A binder for this site on Mediator of RNA polymerase II transcription subunit 22, from Rhabditida, had to cover a long helical surface rich in leucine, isoleucine and methionine. Lysine, arginine and asparagine lay among those greasy side chains, so the problem was to bury nonpolar surface without stranding polar groups.

Target: MSGVAGGASKKSSSRTMATKKLIIDEFKRRLRDNIKSLNDNFFHIIQAAKVNPDDNAYKNQTGKMTEFYTTKNEMAVRAQLMVRASDELLKLTADLKEFLILHDFHFLTHNIKQAEAQCEETLRQQSHQHNCLDSEVSNILFDLEREIAENFYLRHT

The starting binder was a 63-residue, two-helix design whose placement on the target was uncertain: MSEAEEIIELLEDGIEDLAAAIRNINELADSVDPDDRPRLIRRVRRNARRASRNLQELLRRLS

In silico complex, binder last:
């Protein structure tokens, strides 16, 4: 029986390995997207916090209040995006645990290929909503920064 | 199986560090004392970098 595995089992084994690779690649993609979101939002939070502690930027009392509000709002928005990334990682953890509990590689790889296709569709829809939310958040931040600049930046010149 | 357990552990550790970083960001956003900000920034940086390191290690193990 093990001798027969050479030729015909090579195709069956190759198909099983290809499905397993697709599942691993999908986990890697989900993980990579969340690492990127974490790092991007962390970087922006640190930059926002560093720019606004400058006392010279806050010499004008009106400007100090406006920049404080803009900084606080940006940090709050970025924190919300990091919470979303955390929620996605929790879902990834649950999916990984379910995969490992089932134990049957051959039937699992076939069923996971079907579930992966469904997950990819769901992730595309969630990614679209997250992109729309990210765009909405960026527009809100841009509008706030522009409004602040028009009211205070021009007054400083 | 132990490899699978290590993968789950890296992911759970990353989530715990991320949750800690989020709590520290909320503290930073509510901070009105400029003397607290450098300490809070270091704490956010430490927890976020640890989360990223754990998740990057997970990526390496999945390849």

All structures and binding outcomes here were computed, not measured.

## Round 1: I15K and A29S

The I15K/A29S form of the binder was predicted to grip the target less tightly than the start, which remained the baseline. Both edits made the first helix more polar, but neither design docked reliably, so no contact explained the loss.

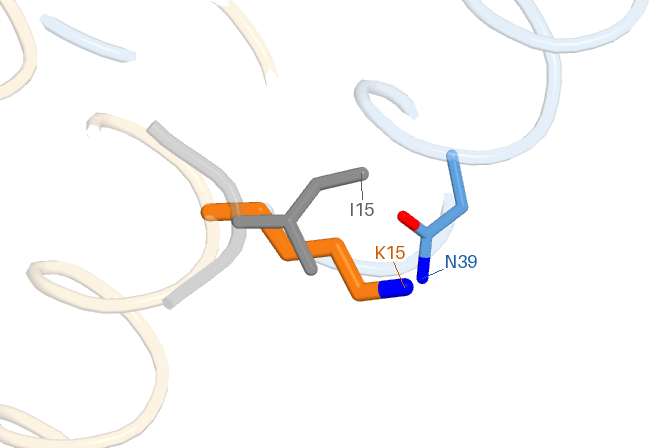
I15K near target N39, with the old binder overlaid on the new pose and, as in all close-ups, the old side chain gray, the new orange and target residues blue. The close-ups each come from a single predicted structure, whose polar contacts are dashed; the text follows the consensus of the predictions, so the two can differ.

## Round 2: I15A

Next to the baseline, the I15A variant bound worse in the prediction and was dropped. Alanine offered less nonpolar surface to bury, though without a dependable pose that explanation was a guess.

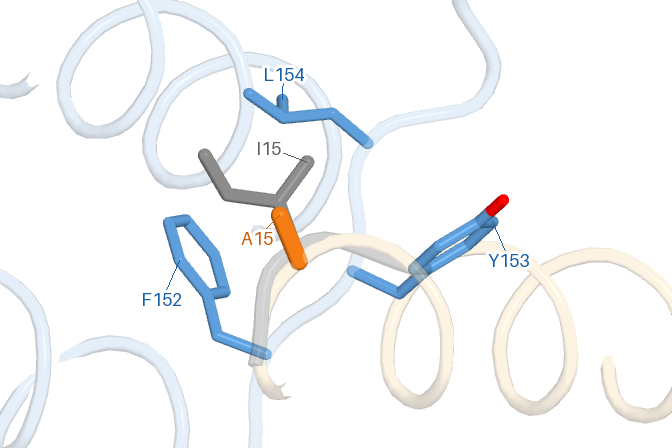
I15A near target F152, Y153 and L154, with the old binder overlaid on the new pose.

## Round 3: I7K

Introducing I7K left the predicted affinity about the same. The charge on the first helix did nothing to settle the docking, and the baseline stayed.

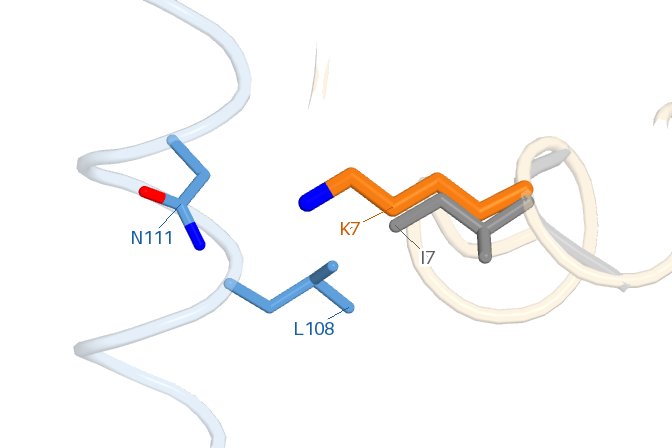
I7K near target L108 and N111, with the old binder overlaid on the new pose.

## Round 4: R45E

The binder was altered by R45E, and its modelled grip tightened, making this the baseline. A credible pose now appeared, with the glutamate on the second helix lying against target F42. No salt bridge accounted for the gain; perhaps the shorter side chain simply fitted better beside the ring.

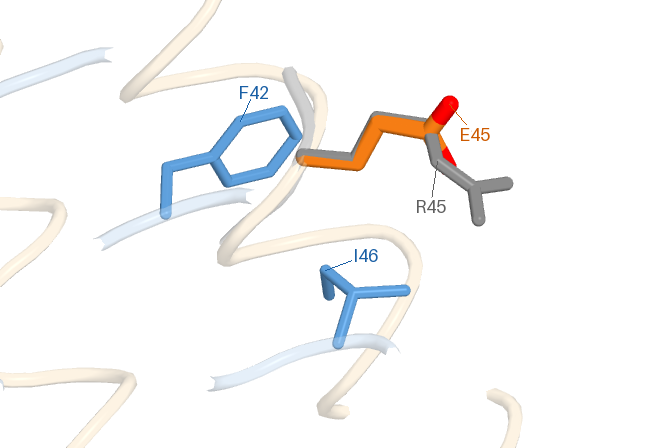
R45E with target F42 and I46.

## Round 5: A29I, S52I and L58A

The A29I/S52I/L58A mutant was expected to bind far more avidly and became the baseline. Where alanine had touched target M75, I29 also reached A76 and hydrogen-bonded through its backbone to K72. I52 traded serine's hydrogen bond to target N39 for packing, while A58 mostly withdrew from target L31.

Elsewhere, binder L11, E45 and L59 picked up target L31, I46 and I35, respectively, while binder L18 lost M82 and D30 lost its salt bridge to K72. Broader nonpolar contact probably outweighed these losses, though no edit could be credited alone.

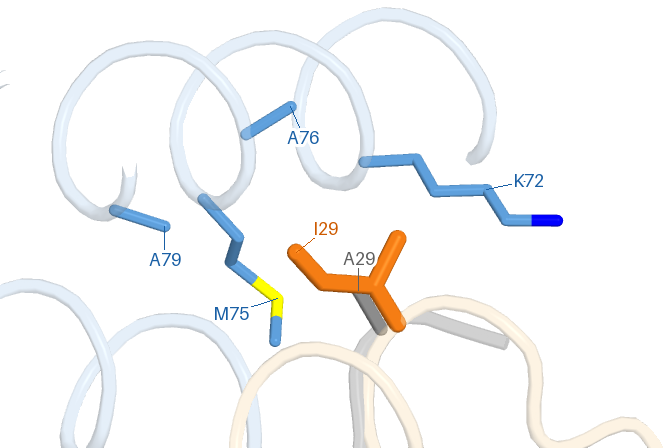
A29I with target K72, M75, A76 and A79.

## Round 6: I25M

The I25M form gripped far less tightly in the model and was discarded. Methionine kept the first helix's contacts with target I45 and M82 and added F42, so the contacts alone did not explain the drop. Possibly the compact, branched isoleucine fitted better than a long, flexible chain.

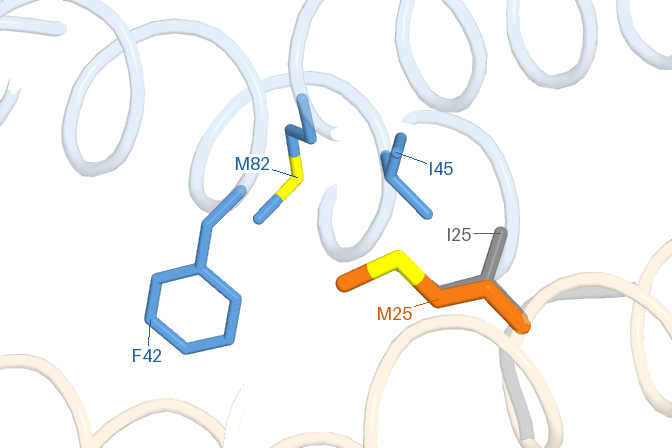
I25M with target F42, I45 and M82, the old binder overlaid on the new pose.

## Round 7: L11N, I15V and N26D

Next to the baseline, the L11N/I15V/N26D variant was predicted to bind far worse and was rejected. Binder L11 had rested against target L31, and I15 against L89 and L90, whereas N26 had no regular partner. The pose became unreliable, plausibly because one leucine-facing side chain turned polar and another shrank.

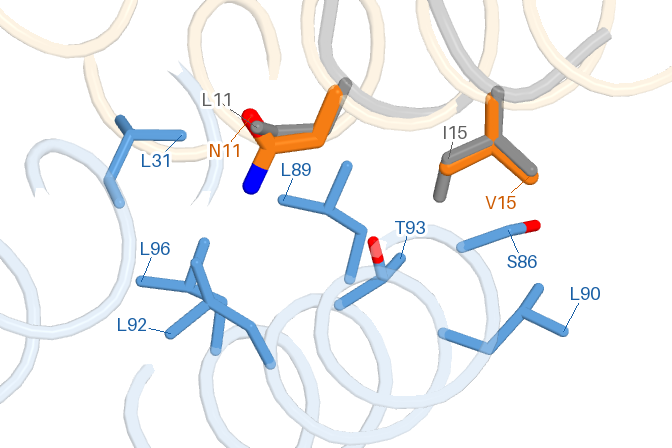
I15V and L11N with target L31, L89, L90 and nearby residues.

## Round 8: L28A, R49N and L55G

Introducing L28A, R49N and L55G sharply lowered the predicted affinity, so the baseline held. Binder L28 had covered target A49 and M75, R49 had leaned on F42, and L55 had spanned L31, I35 and L89. Docking became uncertain, likely because so much packing was removed; glycine may also have weakened the second helix.

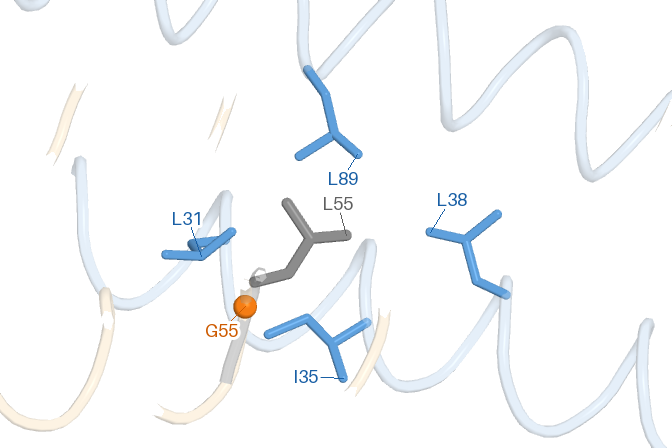
L55G with target L31, I35, L38 and L89, the variant overlaid on the earlier design's pose.

## Round 9: A4P, V32S and Q56E

The binder received A4P, V32S and Q56E, and its computed grip tightened; all three were carried forward. Position 4 still met target L100, position 56 still met I35, and loop position 32 still lacked a consistent partner. These unchanged contacts left the gain unexplained.

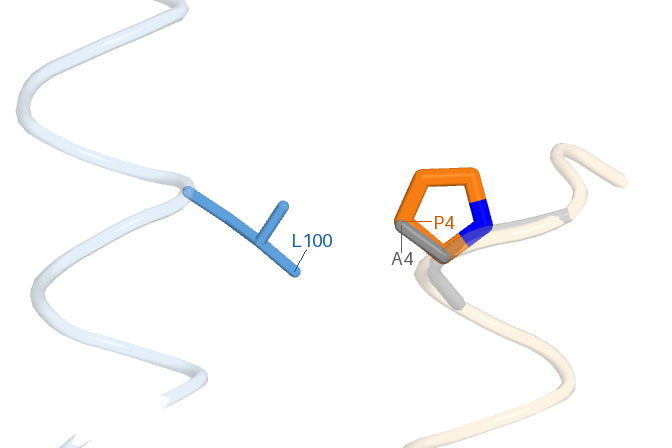
A4P with target L100.

## Round 10: I8D and L62Q

The I8D/L62Q mutant was expected to bind far less avidly and was set aside. Binder I8 had nestled against target L96, K97 and L100; aspartate kept only K97, now with a salt bridge. At the binder's other end, glutamine lost leucine's contact with target K28. The ion pair apparently could not repay the lost packing.

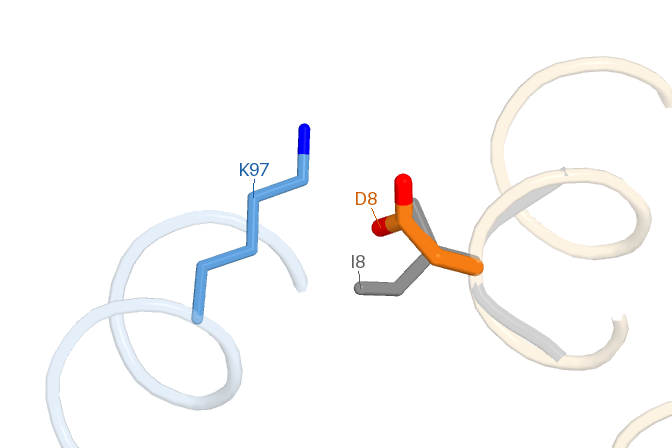
I8D with target K97, the old binder overlaid on the new pose.

## Round 11: I7F, I25V and V44R

The I7F/I25V/V44R form was predicted to grip far less tightly and was not kept. Binder I7 had only grazed target L96, but I25 had engaged I45 and M82, and V44 had engaged F42 and I46. No reliable pose survived. Trimming I25 and pushing a long, charged arginine toward that hydrophobic patch were both plausible causes.

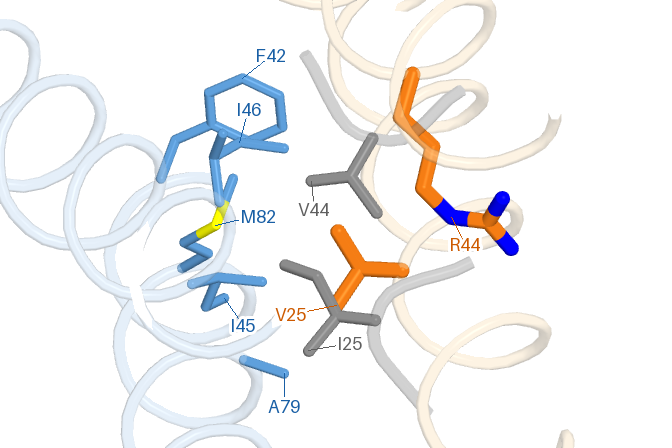
I25V and V44R with target F42, I45, I46, A79 and M82.

## Round 12: L59E

Next to the baseline, the L59E variant bound about equally well in the model, so leucine stayed. It had touched target K28, L31, R32 and I35. Glutamate retained L31 and formed a salt bridge with R32, while binder L62 gained target F27. At this partly charged spot, the new interactions seemed to offset the lost ones.

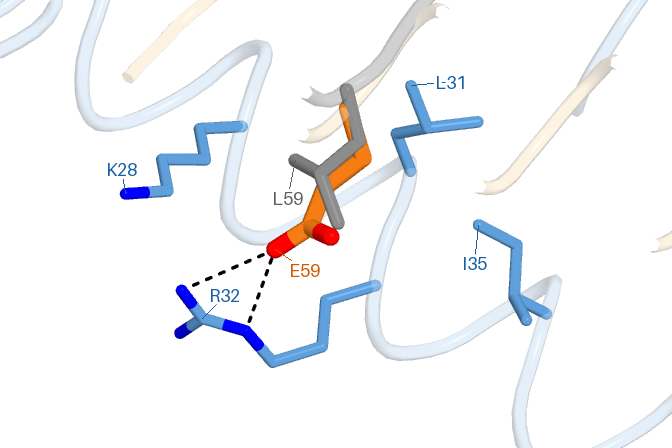
L59E with target K28, L31, R32 and I35.

## Round 13: R37G

Introducing R37G greatly lowered the predicted affinity, and arginine was retained. It had hydrogen-bonded from the second helix to the backbone of target A49, whereas glycine made no lasting contact. Losing that tether probably mattered, as might glycine's poor helix propensity.

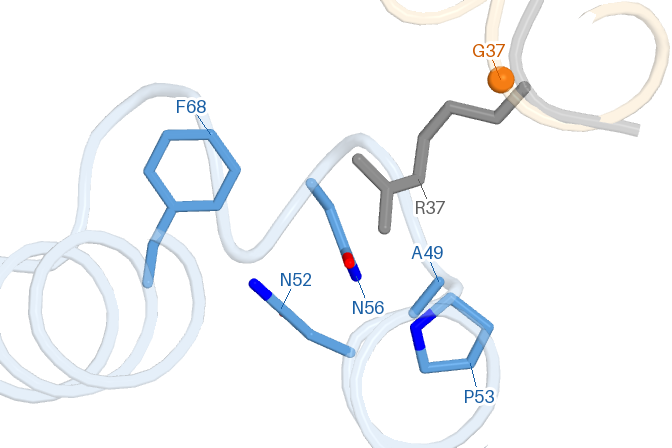
R37G with target A49, N52, P53, N56 and F68.

## Round 14: L11S, P34V and L62Q

The binder was altered by L11S, P34V and L62Q, and its modelled grip loosened greatly, leaving the baseline in place. Binder L11 and L62 had contacted target L31 and K28, respectively; P34 had no fixed partner. The pose became doubtful. Polar replacements of either leucine had also accompanied earlier losses, though never as lone edits.

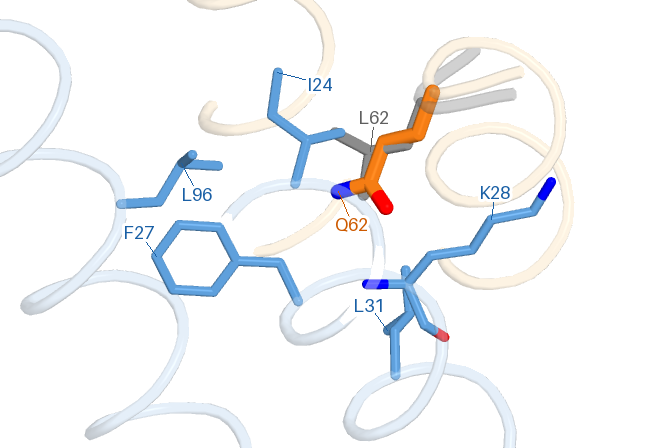
L62Q with target I24, F27, K28, L31 and L96.

## Round 15: V44A and S63G

The V44A/S63G mutant was expected to bind more avidly and became the baseline. Alanine released target I46 but kept F42, and binder I25 gained F42 as R49 lost it. Terminal serine had merely brushed target K28; glycine made a backbone hydrogen bond to it. Either closer seating around F42 or the new bond could have helped.

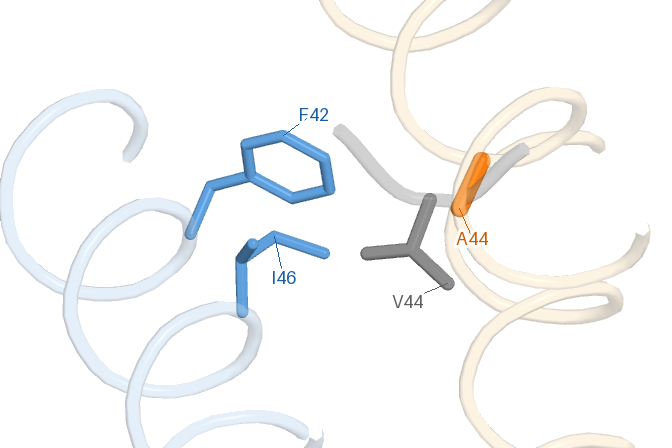
V44A with target F42 and I46.

## Round 16: L18F, E56Q and L59N

The L18F/E56Q/L59N form gripped far less tightly in the prediction and was dropped. Binder F18 kept target L38 but exchanged S86 for M82, and Q56 nearly lost I35. N59 kept L31 and hydrogen-bonded to target K28, but gave up R32 and I35, while binder G63 lost its bond to K28. Unlike glutamate earlier, asparagine brought no compensating salt bridge, although the bulky phenylalanine could equally have been responsible.

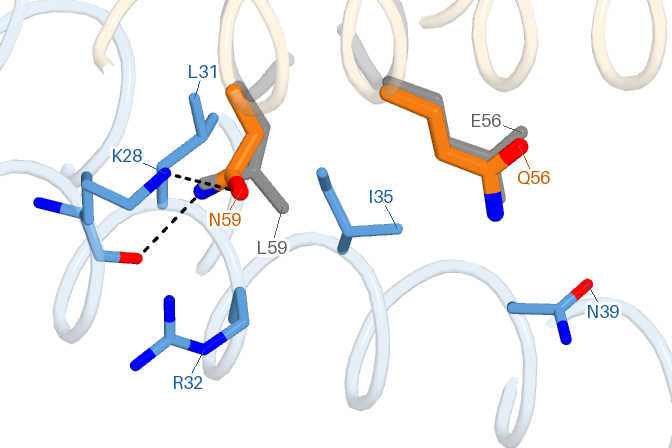
L59N and E56Q with target K28, L31, R32, I35 and N39.

## What the target wants

The best design came from round 15 and carried A4P, A29I, V32S, V44A, R45E, S52I, Q56E, L58A and S63G. It had a confident modelled interface and was predicted to bind far better than the start.

Final binder: MSEPEEIIELLEDGIEDLAAAIRNINELIDSSDPDDRPRLIRRAERNARRAIRNLEEALRRLG

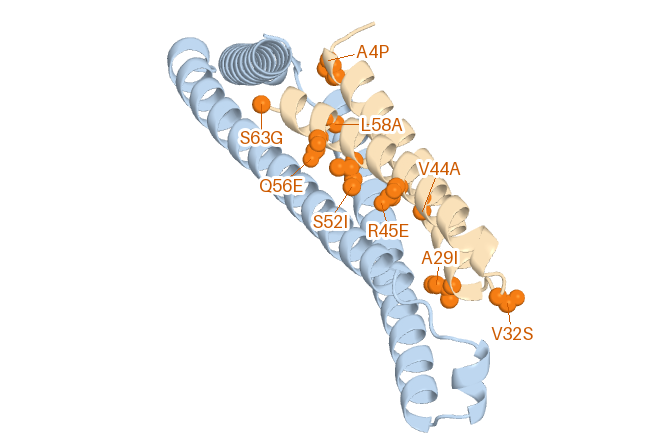
The final complex, with the target pale blue, the binder pale orange and side chains that differ from the start as orange spheres.

The predictions favored a continuous aliphatic face. On the first helix, binder I8, L11, I15, L18, I22, I25, L28 and I29 followed the target from L100 past L89 and M82 to M75. On the second, L55 covered target L31, I35 and L89, while small A44 and A48 joined E45 around F42. Single edits most clearly supported isoleucine over methionine at 25, arginine over glycine at 37, and glutamate over arginine at 45.

Polar contacts fitted at the margins, where binder R37 reached the target's A49 backbone, E12 paired with K97, and G63 bonded to K28. Position 59 accepted either leucine or a glutamate paired with target R32. The predictions argued against shrinking I15 and, from combined edits only, against polar residues at 8, 11 and 62, truncation at 28 and 55, or arginine at 44. A new salt bridge or hydrogen bond was no assurance of better predicted binding when it cost nonpolar packing.